# Mutating a minibinder against POP5

The target is ribonuclease P/MRP protein subunit POP5 from Patellogastropoda.

Target sequence: MSDLSCDSLHLPAFRYIVFEIVFVNKKPVEYVLNNYDVNTAIRAAVLQAHGDFGLGILQNSLHVKYMSNHQDVILVKARRGAHKLLQTAVTMFLKKIKTFDVVCRTLHIGGTIKACQKFLLQYYRKQLPALMLKCSNLDEMKEIQEVILSTCCGLESDKKLGCLT

Starting minibinder: GIIKAIKEILEAMIKVLMGMSDDEDFEDEDIDMIADVLVDQFFKVLEKRAKNEDDKKQKKKLKKQKKNFRKQLKKKLKKMVKKIKR

Structure prediction before any mutation:
Amino acid sequence: MSDLSCDSLHLPAFRYIVFEIVFVNKKPVEYVLNNYDVNTAIRAAVLQAHGDFGLGILQNSLHVKYMSNHQDVILVKARRGAHKLLQTAVTMFLKKIKTFDVVCRTLHIGGTIKACQKFLLQYYRKQLPALMLKCSNLDEMKEIQEVILSTCCGLESDKKLGCLT
Amino acid sequence: GIIKAIKEILEAMIKVLMGMSDDEDFEDEDIDMIADVLVDQFFKVLEKRAKNEDDKKQKKKLKKQKKNFRKQLKKKLKKMVKKIKR
């Protein structure tokens, strides 16, 4: 990192990379990504790409901050500068998670968690129109309304739900 | 099914709101954006299915229902986010 003057104290010390994990073969329905498998695969990829020296550089700053349950999307924190080592390792050397062949792609690099959150919300938002257009009748639309409210409220009662008929 | 796929995406979006930042404040604007996206997409589909440009009462009714649902959803999302932060 070049010295940018005394303003360097205000520069973000970290970068956050959003990766999509694409399973080469259809992912088994019962398998959901978990912290252990993802961290193991990332660290193995870093070791393969950059050796013990590269792993040492990344080790203390490398954290998986977000993992989707079903969309195979992860967010990984790394120190600014070293995050490029992470990106190369994940996109070019990470070829398996557990026993499954994968290809990983960078979706976004942000300087803050909030920037990555806004990206992820937009990324997921783009997937909703096609799914909602596939609903065939008003009963499904009523069910979607109930799902929206219940998912957002957790265990709260749906008695307050406005009905659409 | 389609409902399951929609639920999974909604859960992913909510998990984004709830589970990432130790130090960054969620702003009401971020919660409002999610609510607006969900409501706009939902009622866009309902408005298409109505097809009924001849019925101003139905169009006005849908507009009112959209406004009420948006208000309800924003309130519930903000309540959930407060619960998680505590």

All structures and outcomes here, including any effect on binding, are computed predictions rather than measurements.

## Ser21Gly/Val45Phe

Ser21Gly/Val45Phe comes out level with the starting sequence, which remains the working design. Binder position 21, in a loop, only grazes the target with either residue. On helix 2, phenylalanine meets the same target methionines as valine, Met132 and Met141, so its ring finds no new partner.

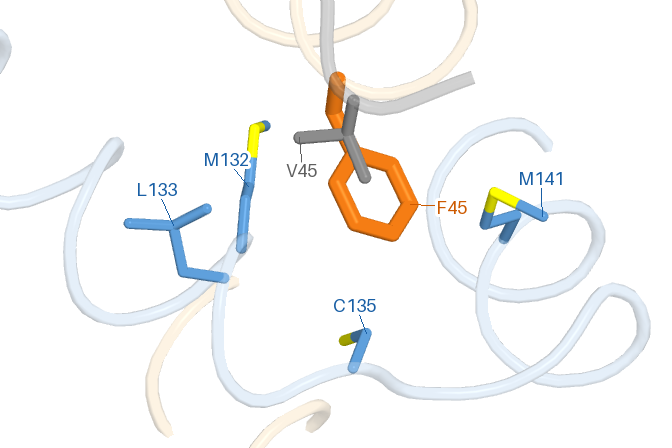
Val45Phe near target Met132 and Met141, with the old side chain gray, the new one orange and target residues blue. These views use one predicted model apiece and draw its polar contacts as dashes; the description keeps to bonds found in a majority of the models.

## Val16Ile

Val16Ile makes no real difference to the prediction and is dropped. Both side chains reach from helix 1 to the target's Tyr66, Gln117, Leu120, Leu121 and Tyr124, though a backbone hydrogen bond to Gln117 disappears. Valine apparently fills this site well enough.

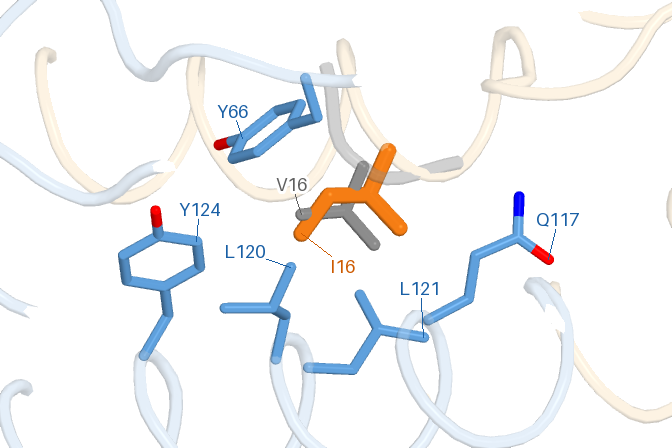
Val16Ile among target Tyr66, Gln117, Leu120, Leu121 and Tyr124.

## Lys15Glu/Asp30Leu

Lys15Glu/Asp30Leu comes out ahead in the prediction and becomes the working design. On helix 1, Glu15 stays against target Tyr66 but loses the lysine's hydrogen bonds to Met67 and Asn69. On helix 2, position 30 trades salt bridges with target Lys114 and Lys118 for packing against Leu121, while binder Asp23 picks up Lys114. Added hydrophobic contact may outweigh the lost polar bonds, but neither mutation is tested alone.

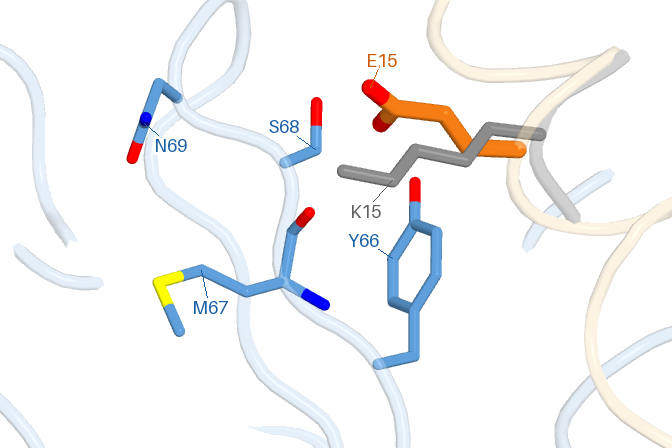
Lys15Glu beside target Tyr66, Met67 and Asn69.

## Ile6Leu/Phe26Tyr

With Ile6Leu/Phe26Tyr the prediction holds steady, and neither is kept. Leu6, on helix 1, retains target Ile144 but lets go of Leu131 and Met132. Tyr26, on helix 2, hydrogen-bonds to the backbone of target Lys114 while losing Gln117 and Lys118. The new bond may offset the thinner packing.

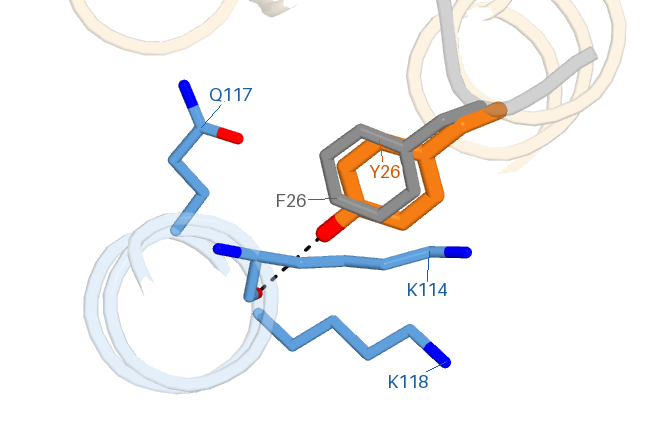
Phe26Tyr near target Lys114, Gln117 and Lys118.

## Lys76Arg

Lys76Arg finishes even with the working design and is set aside. This helix 3 lysine lies against target Leu149 and Cys153 and forms a salt bridge with Glu156. Arginine keeps only Leu149 but adds a hydrogen bond to its backbone, seemingly a fair exchange.

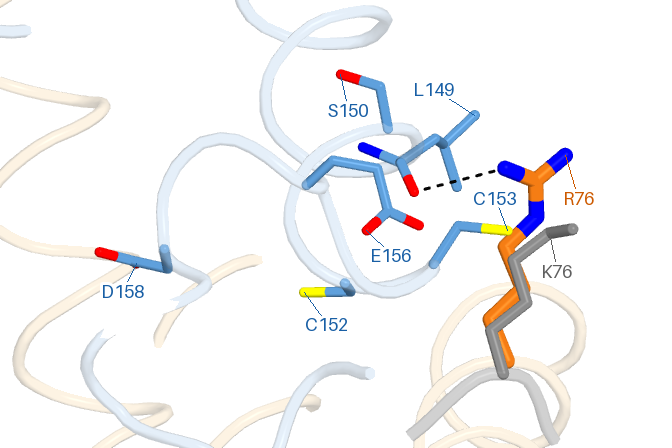
Lys76Arg near target Leu149, Cys153 and Glu156.

## Met13Ala/Arg49Gln

Met13Ala/Arg49Gln falls behind in the prediction and is discarded. Met13 spans from helix 1 to the target's Leu121 and Tyr124, whereas alanine reaches only Tyr124. On helix 2, Gln49 still touches target Ser136 but loses arginine's hydrogen bond to that backbone and its contact with Asn137. A gap in the hydrophobic packing is a plausible cause, though either mutation could be responsible.

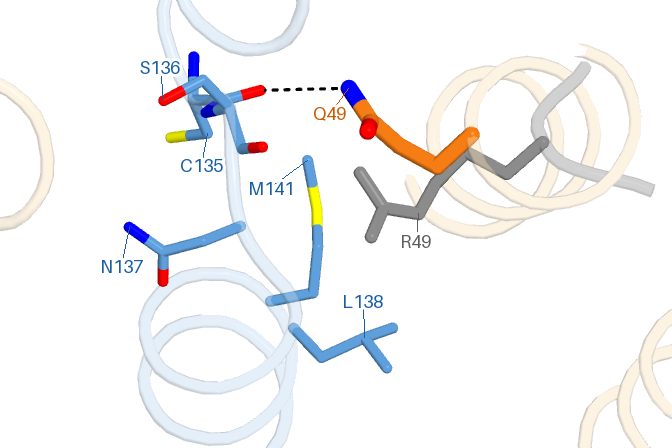
Arg49Gln beside target Cys135, Ser136 and Asn137.

## Ile6Tyr

Ile6Tyr leaves the prediction about where it was, so isoleucine stays. The ring keeps the target's Leu131, Met132 and Ile144 and extends to Leu128 and Ile148. There seems to be room for an aromatic here, but the wider contact brings no advantage.

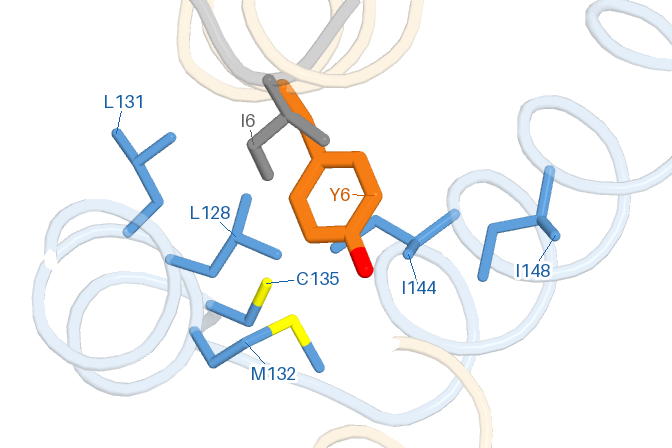
Ile6Tyr among target Leu128, Leu131, Met132, Ile144 and Ile148.

## Val37Ile

Val37Ile comes out far ahead in the prediction and joins the working design. From helix 2, valine reaches only the target's Arg125; isoleucine holds that contact and adds Leu121. Binder Met13, Val16 and Ile34 are also neighbors of Leu121, so the extra carbon probably helps close a hydrophobic cluster around it. This time the gain belongs to a single mutation.

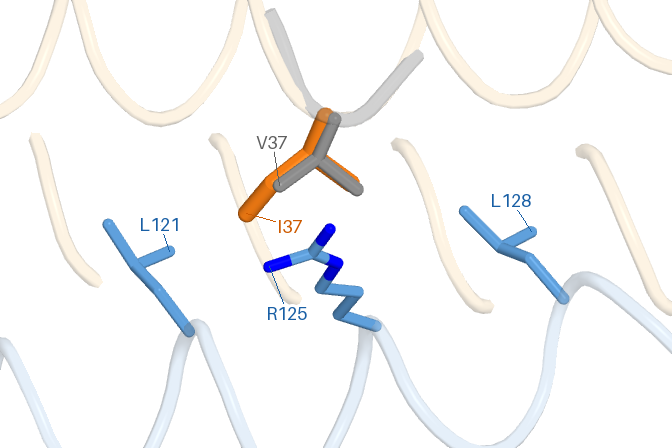
Val37Ile beside target Leu121, Arg125 and Leu128.

## Met20Tyr/Leu30Ala

The prediction puts Met20Tyr/Leu30Ala far behind, and the pair is dropped. On helix 1, Tyr20 keeps methionine's target partners Tyr66, Ile113 and Gln117 and adds Lys65 and Leu75. Ala30 loses the contact that leucine now makes with target Gln117 and only brushes Leu121. The rigid ring may fit poorly, or alanine may be too small; the contacts alone do not explain so large a loss.

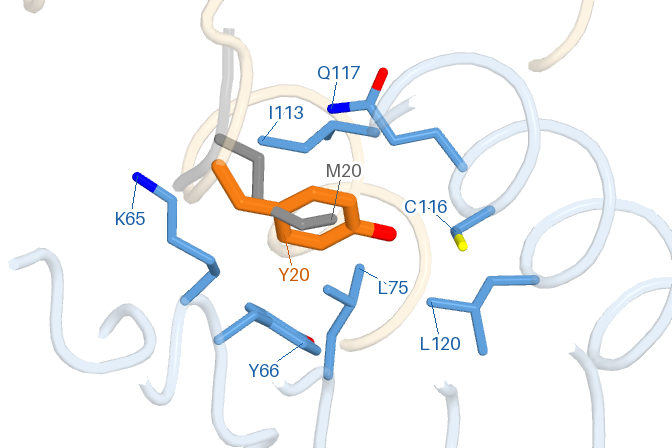
Met20Tyr among target Lys65, Tyr66, Leu75, Ile113 and Gln117.

## Leu10Ile/Leu30Val

Leu10Ile/Leu30Val ties with the working design and is not adopted. Ile10, on helix 1, keeps target Ile148 and Thr151 but loses Val147, and Val30 only skims Gln117 and Leu121. Binder Glu15 meanwhile gains hydrogen bonds to target Asn69. Unless these compensate, neither leucine's full reach appears essential.

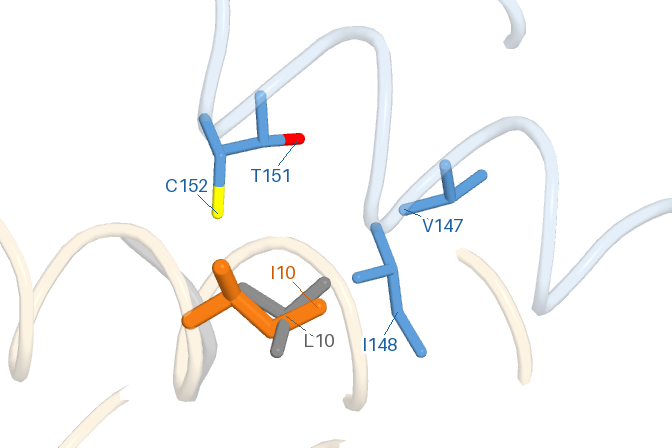
Leu10Ile near target Val147, Ile148 and Thr151.

## Leu10Thr/Gly19Gln

Leu10Thr/Gly19Gln moves ahead in the prediction, and both helix 1 mutations are carried forward. Thr10 keeps only target Thr151, while binder Ile3 and Ile6 take up Val147 and Ile148. Where glycine hardly touched the target, Gln19 lies against Tyr66 and hydrogen-bonds to the Met67 backbone. Glutamine also suits a helix better than glycine, making it the likelier contributor, although the two mutations are not separated.

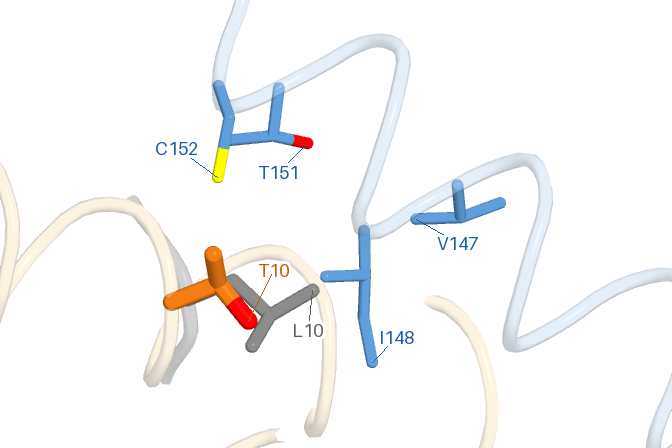
Leu10Thr near target Val147, Ile148 and Thr151.

## Ile3Met/Ile6Asp

Ile3Met/Ile6Asp comes out behind in the prediction, so both isoleucines remain. Near the start of helix 1, Met3 makes no lasting contact where isoleucine met target Glu143, Ile144 and Val147. Asp6 keeps target Leu131 but loses Met132, Ile144 and Ile148. A carboxylate is probably costly on this greasy surface, though the loss at position 3 could matter as much.

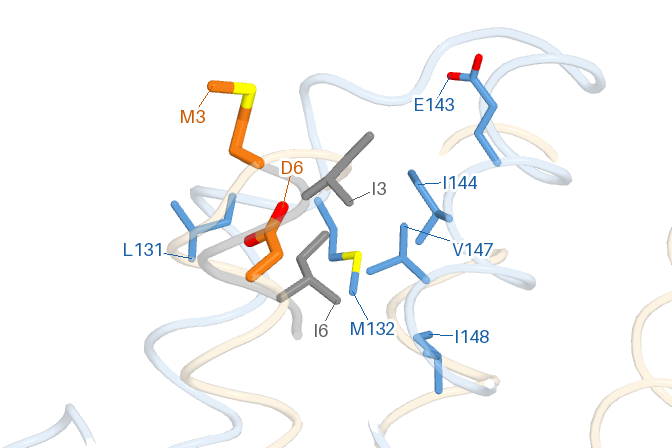
Ile3Met and Ile6Asp near target Leu131, Met132, Ile144, Val147 and Ile148.

## Ile2Val/Glu8Asp

Neither ahead nor behind in the prediction, Ile2Val/Glu8Asp is left out. Both mutations shorten helix 1 side chains. Val2 keeps target Leu131 and Lys134 and adds Cys135, and Asp8 adds a hydrogen bond to its existing partner, target His70. Binder Glu15 loses its bonds to target Asn69, perhaps cancelling these gains.

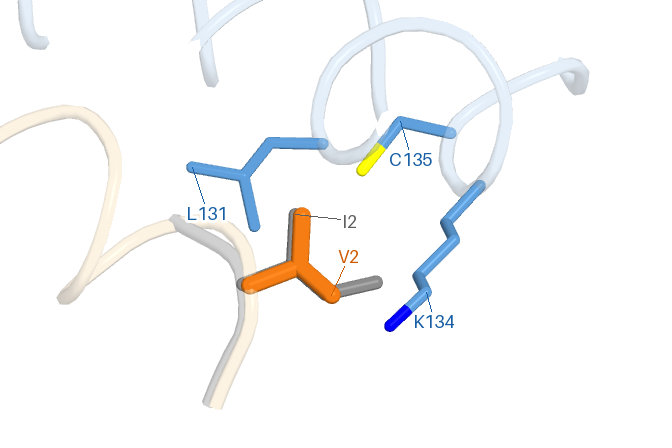
Ile2Val beside target Leu131, Lys134 and Cys135.

## Lys76Arg in the updated working design

Lys76Arg again comes out level and is not retained. As before, arginine hydrogen-bonds to the backbone of target Leu149 and loses Cys153, while here both residues touch Cys152. Either long, basic side chain seems to serve.

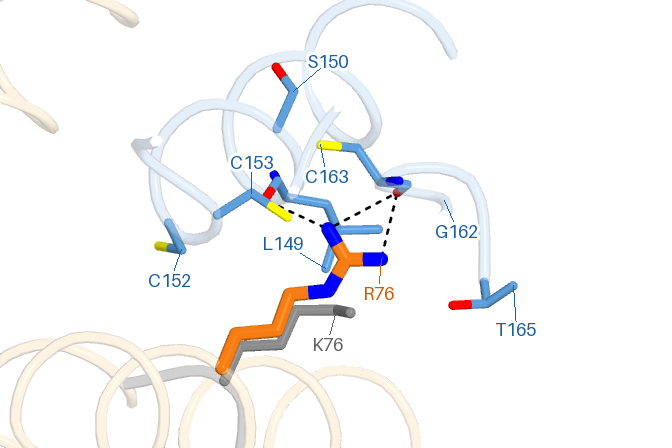
Lys76Arg near target Leu149, Cys152 and Cys153.

## Ile2Pro/Lys76Arg

Ile2Pro/Lys76Arg produces no clear shift in the prediction, and the working design stands. Pro2 keeps target Lys134 and swaps Leu131 for Cys135, while Arg76 repeats its hydrogen bond to the target's Leu149 backbone. Proline is probably tolerated because a helix's first turn does not need the amide hydrogen it lacks.

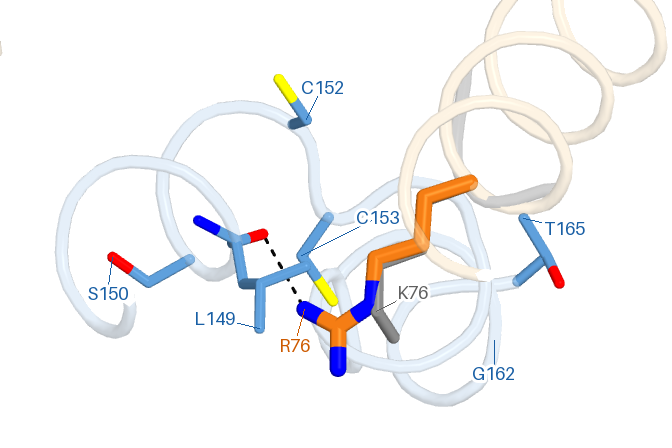
Lys76Arg beside target Leu149, Cys152 and Cys153.

## Glu11Lys

Glu11Lys draws level in the prediction and is not kept. Glutamate rests against target Thr151 from helix 1, whereas lysine hardly reaches it, and binder Glu15 again loses target Asn69. Tolerance of a charge reversal suggests that position 11 is peripheral.

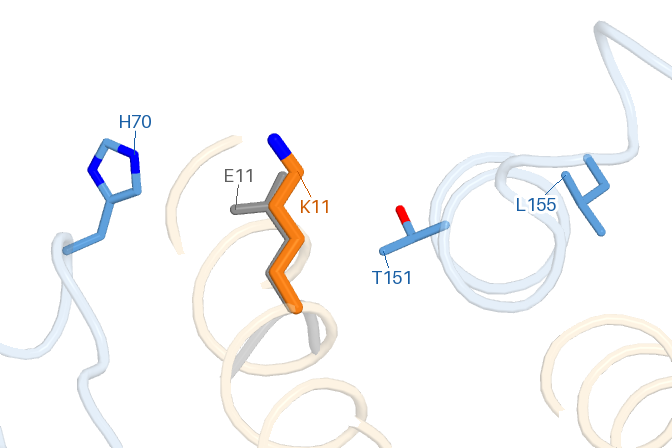
Glu11Lys near target His70, Thr151 and Leu155.

## What the predictions favor against POP5

The best design carries Leu10Thr/Lys15Glu/Gly19Gln/Asp30Leu/Val37Ile. It comes out far ahead of the start, with a confidently predicted interface.

Final sequence: GIIKAIKEITEAMIEVLMQMSDDEDFEDELIDMIADILVDQFFKVLEKRAKNEDDKKQKKKLKKQKKNFRKQLKKKLKKMVKKIKR

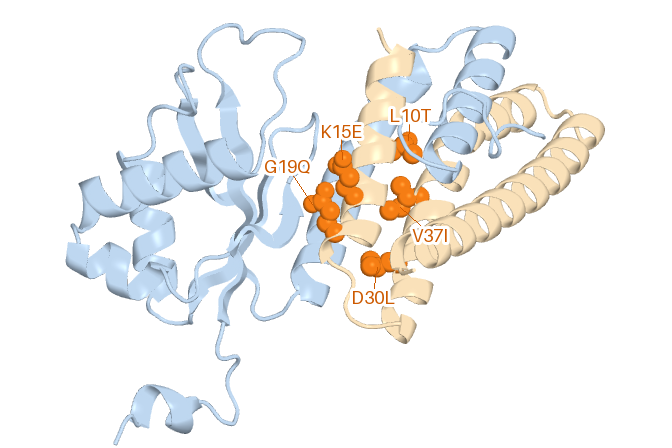
The final complex, with the target pale blue, the binder pale orange and the mutated side chains as orange spheres.

The predictions favor close hydrophobic packing on the target's helices. The clearest preference is isoleucine over valine at binder position 37, joining Met13, Val16, Met33 and Ile34 around target Leu121. Binder Ile3, Ile6 and Phe42 cover the patch around target Met132 and Ile144, and position 6 also accepts leucine or tyrosine. Binder Phe69, Leu73 and Leu77 cover target Ile148, Leu149 and Cys152, although these three are never varied.

Polar residues fit along the edges. Binder Glu15 and Gln19 hydrogen-bond to target Asn69 and Met67, and binder Asp23 and Glu29 pair with target Lys114 and Lys118. Position 30 can do without its salt bridges, position 10 accepts threonine, and positions 2, 8, 11 and 76 tolerate the substitutions tried.

The changes to avoid are known only as pairs: Met13Ala/Arg49Gln, Ile3Met/Ile6Asp and especially Met20Tyr/Leu30Ala. They suggest keeping methionine at 13 and 20, keeping charge out of the hydrophobic patch, and not cutting packing residues down to alanine. Bulk alone earns nothing in these predictions, as Ile6Tyr shows; the one gain traceable to a single mutation comes from a small extension toward target Leu121.